Recognition of a mosquito DUF4780 domain by a helical minibinder

The site on this DUF4780 domain-containing protein from Aedes albopictus poses a problem of mixed chemistry. Its strands display isoleucine and leucine beside arginine and lysine, so a partner must cover nonpolar surface while accommodating charges and exposed backbone groups.

The target sequence is: MDHDFEDALLASPSHGCSKQQSSSSASSQGKAPSDGTGNELKIVIKRVVDDVDADFFEKLLLELSKMQCLVPAHETQPCFKGSGHSLGVGWFHAADSNSLVWLNHSLKIIQESGTVPDFTVSAFIPILHLRRAIVNVPNIPRLGKNGASVVLQTISRLNRNLNTKFWKVIKILPLTNGKYSVIIGIDEKSVNQIEKQSCKIYYSLSQVYVKVYSKNE

The starting binder, of 88 residues, is: SDDDKVMELLFKLFDKIDWDKADKFMEEELGFYFFPPSSGYFSEDEKKEIAKKLAKELGLDDDEEEILYYFLFGDDEELLNALRKFAQ

All structures and binding effects here, however plausible, are computed rather than measured. Replacements are always in the binder, and each mutant is compared with the parent, the best design up to that point.

1. Swapped into the parent, F14M/E27F/L79F does not appreciably alter predicted binding. In helix 1, Met14 keeps target Arg132 and Tyr213 but loses Ile134 and Ile183. In helix 2, Phe27 retains target Pro126 but forfeits the glutamate's hydrogen bonds, while Phe79 in helix 5 gains Ile183. These changes may offset one another, and the parent stays.

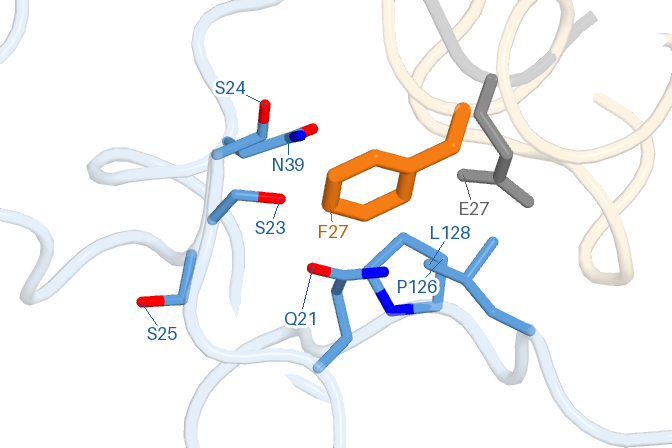
E27F near target Asn39, Pro126 and Leu128, with the old side chain gray, the new one orange and target residues blue. Throughout, dashed lines are the polar contacts of just the one model drawn; the discussion ignores those that don't recur across predictions.

2. With D3I/F34M/F35I, the predicted affinity falls sharply. Isoleucine cannot reproduce the hydrogen bonds from binder Asp3 to target Thr176 and Asn177, and both replaced loop residues cover less surface. The binder also moves, drawing its Leu10 away from target Ile134 and Ile183. Loosening of helix 1 is a plausible cause, though no replacement is isolated.

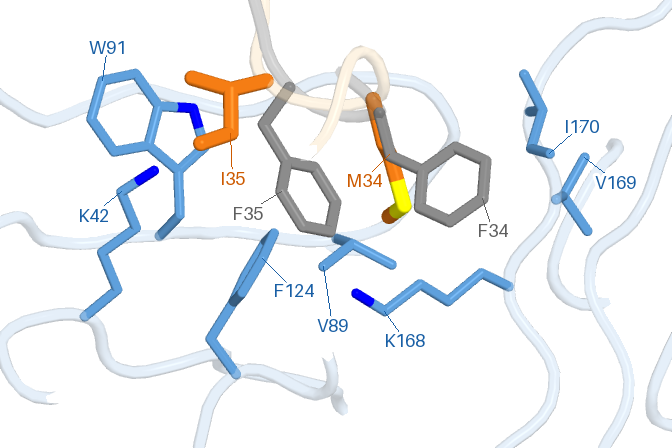
F34M and F35I with target Trp91, Phe124, Lys168 and Ile170.

3. Computed for W19Y/F35Y/R84K: weaker binding. The smaller ring of Tyr19 in helix 2 keeps target Arg132 but loses Tyr213. Tyr35 leaves target Val89, Trp91 and Phe124 for Ile170, and Lys84 gives up only marginal contacts. As the binder resettles, its Asp20 loses a hydrogen bond to the target Asn216 backbone. The cost may lie in this thinning of helix 2 contacts.

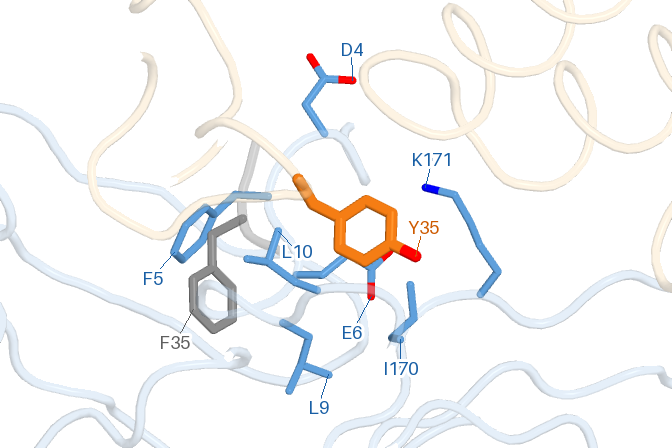
F35Y near target Ile170 and Lys171, with the old binder superimposed on the new pose.

4. In the model, F32L/F35E/E77D probably leaves the binder holding the target about as tightly. Both loop positions lose their aromatic contacts, including those with target Trp91, while position 77 still only grazes Pro174. The loop's contacts with this patch therefore seem to contribute little. The parent is retained.

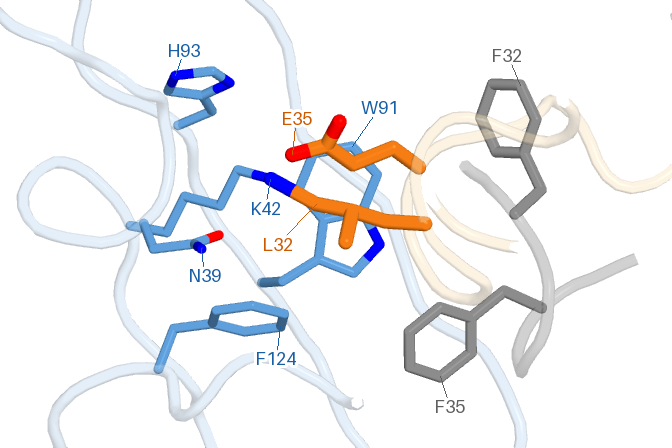
F32L and F35E near target Trp91, His93 and Phe124, with the old binder overlaid on the new pose.

5. Should F11H/E27F/F35Y be adopted, the target is expected to be held more tightly. His11 in helix 1 preserves contact with target Ile134 and Lys211 and adds a hydrogen bond to Tyr213, which phenylalanine cannot form. Phe27 rests against target Asn39 and Pro126, and Tyr35 against Val89. The latter two replacements appeared earlier without benefit, making His11 an attractive but unproven explanation. This mutant becomes the parent.

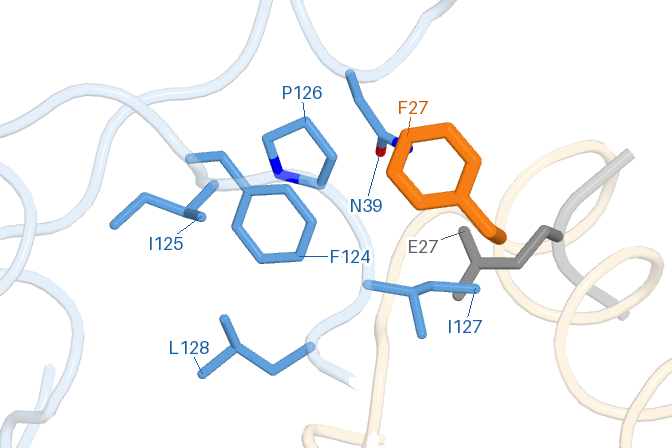
E27F beside target Asn39, Pro126, Ile127 and Leu128.

6. Introduced into the new parent, M7E/F34L/D76E impairs predicted binding. Glu7 forms a salt bridge with target Lys179 but loses Ser181 and brings a charge beside Leu175. Leu34 keeps only target Leu130. The longer Glu76 reaches Leu173 but no longer bonds to the target Ile172 backbone. An exposed ion pair may be poor compensation for that bond and the methionine's nonpolar contact.

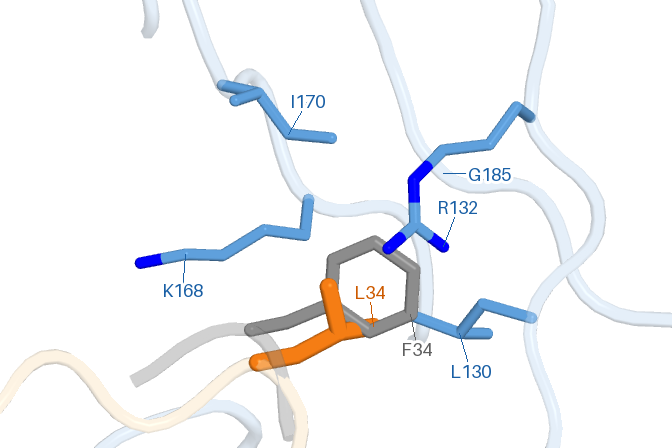
F34L among target Leu130, Arg132, Lys168 and Ile170.

7. With F14M/L72I, the modelled affinity stays roughly where it was. Met14 again keeps target Arg132 and Tyr213 while releasing the two isoleucines, and binder Asp15 loses its salt bridge to target Lys211. Position 72 lies off the interface, so a flexible nonpolar chain appears to be an adequate substitute for the ring at 14. Neither replacement is kept.

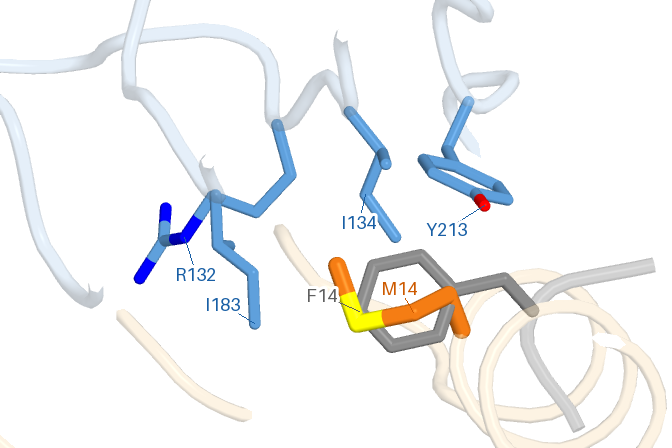
F14M facing target Arg132, Ile134, Ile183 and Tyr213.

8. Computed for S38T/L80F: essentially unaltered binding. Thr38 in the loop loses the serine's hydrogen bond to the target Ser83 backbone. Phe80 in helix 5 extends contact from target Leu173 and Pro174 to Leu175, and the binder shifts. This edge evidently has room for a ring, but the combination offers no net gain and is set aside.

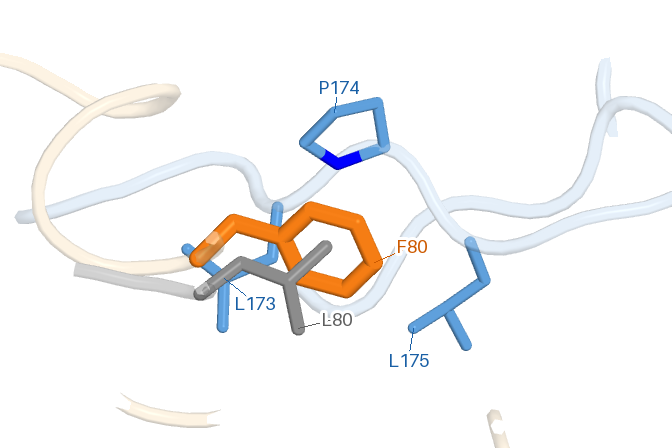
L80F alongside target Leu173, Pro174 and Leu175.

9. L10F/L30D/S38N probably leaves the binder holding the target far less tightly, according to the model. Phe10 meets the same target residues as leucine, Ile134 and Ile183, yet the binder is displaced. Asp30 loses a faint contact with target Lys42, and Asn38 lacks the serine's hydrogen bond. The contacts alone do not explain so large a loss, but a rigid ring may fit poorly against the branched isoleucines.

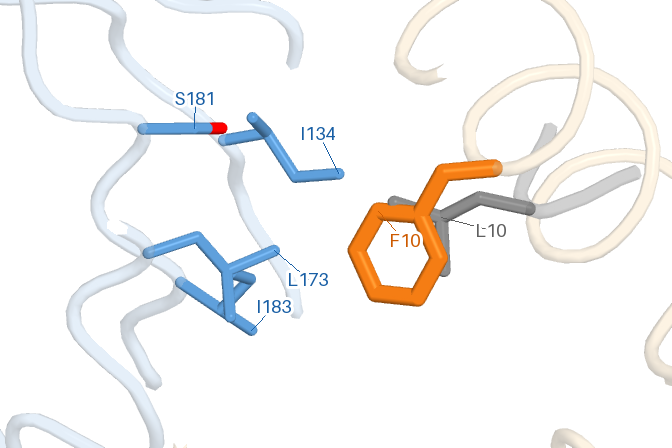
L10F with target Ile134, Leu173, Ser181 and Ile183.

10. Should Y35W/Y70F/E77F be adopted, the target is predicted to be held about equally tightly. As the binder reorients, Trp35 leaves target Val89 for Arg132 and Ile170, partners that suit a broad aromatic face. Phe70 only brushes target Lys171, and Phe77 finds no lasting partner. Added aromatic bulk brings no evident advantage, and the parent stands.

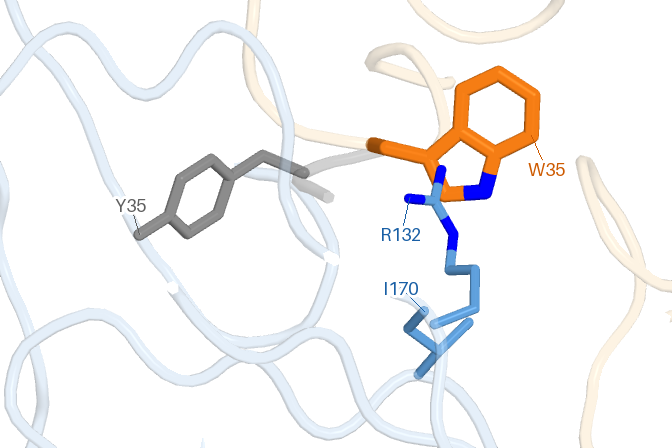
Y35W beside target Arg132 and Ile170, with the old binder superimposed on the new pose.

11. Swapped into the parent, L30T/F71L boosts predicted binding. Thr30 makes no persistent target contact. Leu71 in helix 4 gives up the ring's contacts with target Ile170 and Ile183 but preserves the backbone hydrogen bond to Lys171. The binder moves, and its Tyr35 now meets target Ile170. A smaller residue at 71 may permit better seating, although the two replacements are not separated. Both are carried forward.

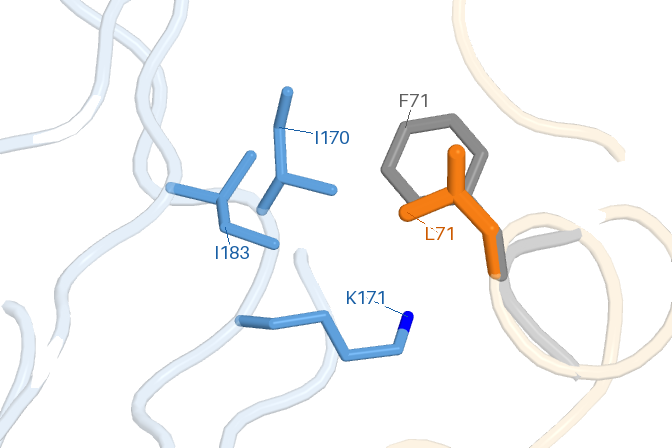
F71L near target Ile170, Lys171 and Ile183, with the old binder overlaid on the new pose.

12. With E8K/F14M/L79F, the computed affinity stays near that of the new parent. The charge reversal at position 8 lies outside the interface. Met14 once more withdraws from target Ile134 and Ile183, while Phe79 adds Ile183 to its neighbours Lys171 and Leu173. Both positions seem to accept either aliphatic or aromatic chains, and the parent remains.

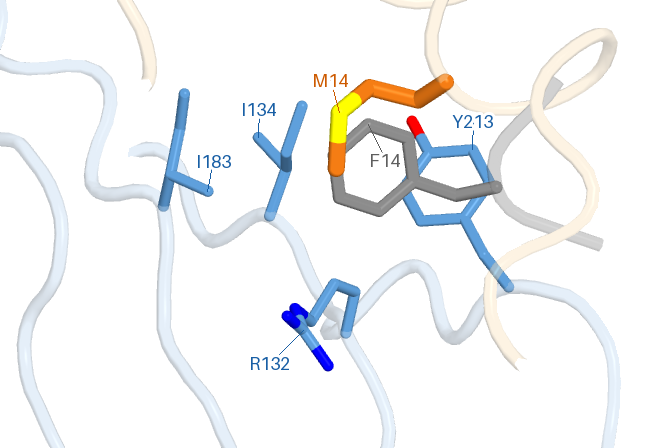
F14M with target Arg132, Ile134, Ile183 and Tyr213.

13. Computed for K24D/F34A: little change in binding. Position 24 touches the target in neither form. Phe34 spans target Leu130, Arg132, Lys168, Ile170 and Gly185, whereas alanine merely skims Arg132 in a repositioned complex. An extensive contact can thus be dispensable, which suggests that the losses in mutants 2 and 6 arise from their other replacements. The parent is unchanged.

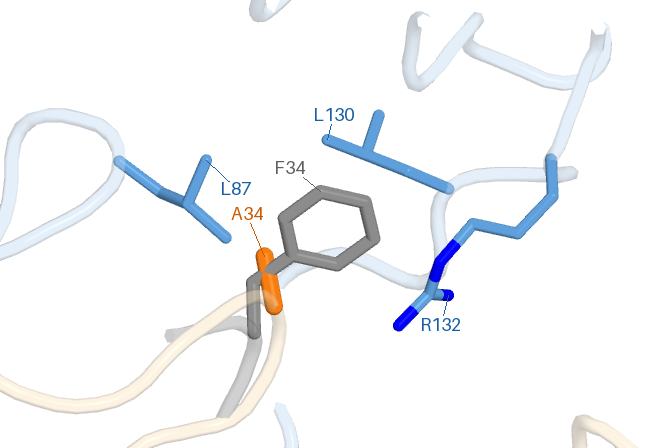
F34A near target Leu87, Leu130 and Arg132, with the old binder superimposed on the new pose.

14. By prediction, E8K/D18N/L79F probably leaves the binder holding the target just as tightly. Lys8 stays clear of the target, Asn18 in a loop settles against target Asn216, and Phe79 again reaches Ile183. With the accompanying movement, binder Tyr35 hydrogen-bonds to target Arg132. These additions may be too exposed to repay the displacement of water, and the mutant is not retained.

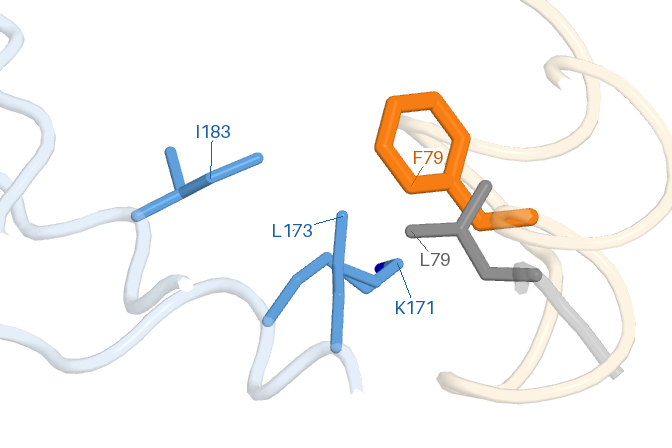
L79F against target Lys171, Leu173 and Ile183.

15. Should L10H/K24E/F34Y be adopted, the target is expected to be held much more weakly. His10 puts a polar ring against target Ile134 and Ile183, Glu24 makes no contact, and Tyr34 keeps only Arg132 as the binder shifts. Positions 24 and 34 tolerated change in mutant 13, so suspicion falls on position 10, where phenylalanine also accompanied a large loss. A penalty from the tyrosine cannot be excluded.

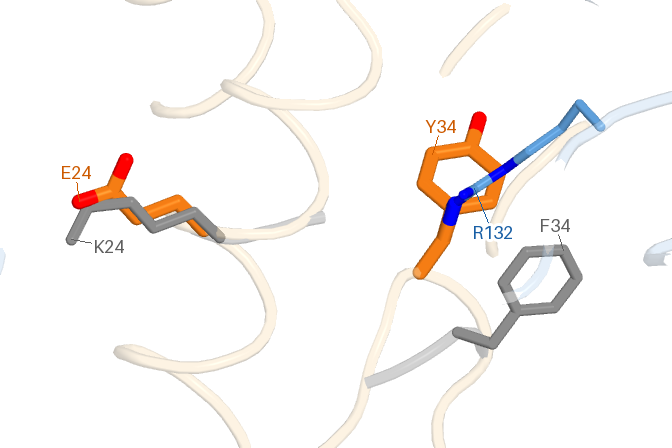
F34Y and K24E with target Arg132, the old binder overlaid on the new pose.

The best design overall is mutant 11, which carries F11H/E27F/L30T/F35Y/F71L. It is predicted to bind better than the starting binder, with a confidently modelled interface.

Its sequence is: SDDDKVMELLHKLFDKIDWDKADKFMFEETGFYFYPPSSGYFSEDEKKEIAKKLAKELGLDDDEEEILYYLLFGDDEELLNALRKFAQ

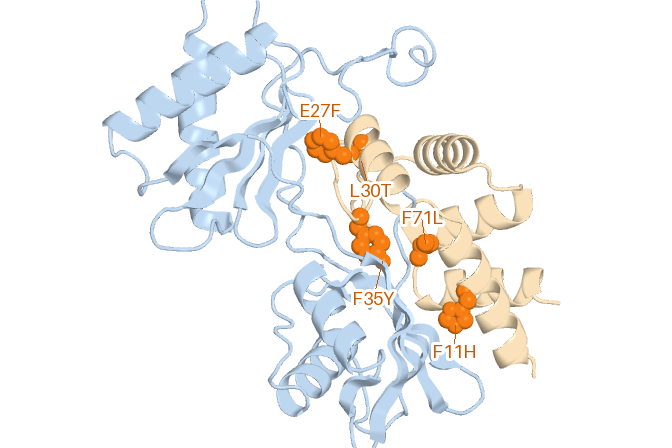
The whole final complex, with the target pale blue, the binder pale orange and side chains that differ from the start as orange spheres.

The predictions favor a binder whose first helix covers the target's nonpolar strand surface: leucine at 10 against Ile134 and Ile183, methionine at 7 against Leu175, and phenylalanine or methionine at 14. Around this centre they favor polar partners, with binder Asp3 bonding to target Thr176 and Asn177, His11 to Tyr213, and Asp23 pairing with Arg132 near binder Trp19. Along the target strand edge, the backbones of binder Leu71 and Gly74 engage Lys171, and Asp76 bonds to the Ile172 backbone. Leucine suffices at binder positions 79 and 80, and the loop at 32 to 35 appears comparatively permissive.

The clearest thing to avoid is a ring at position 10. The predictions also discourage a charge at 7, a smaller ring at 19, and replacements that sacrifice the hydrogen bonds at 3 or 76. Each of these cautions is inferred from mutants bearing several replacements.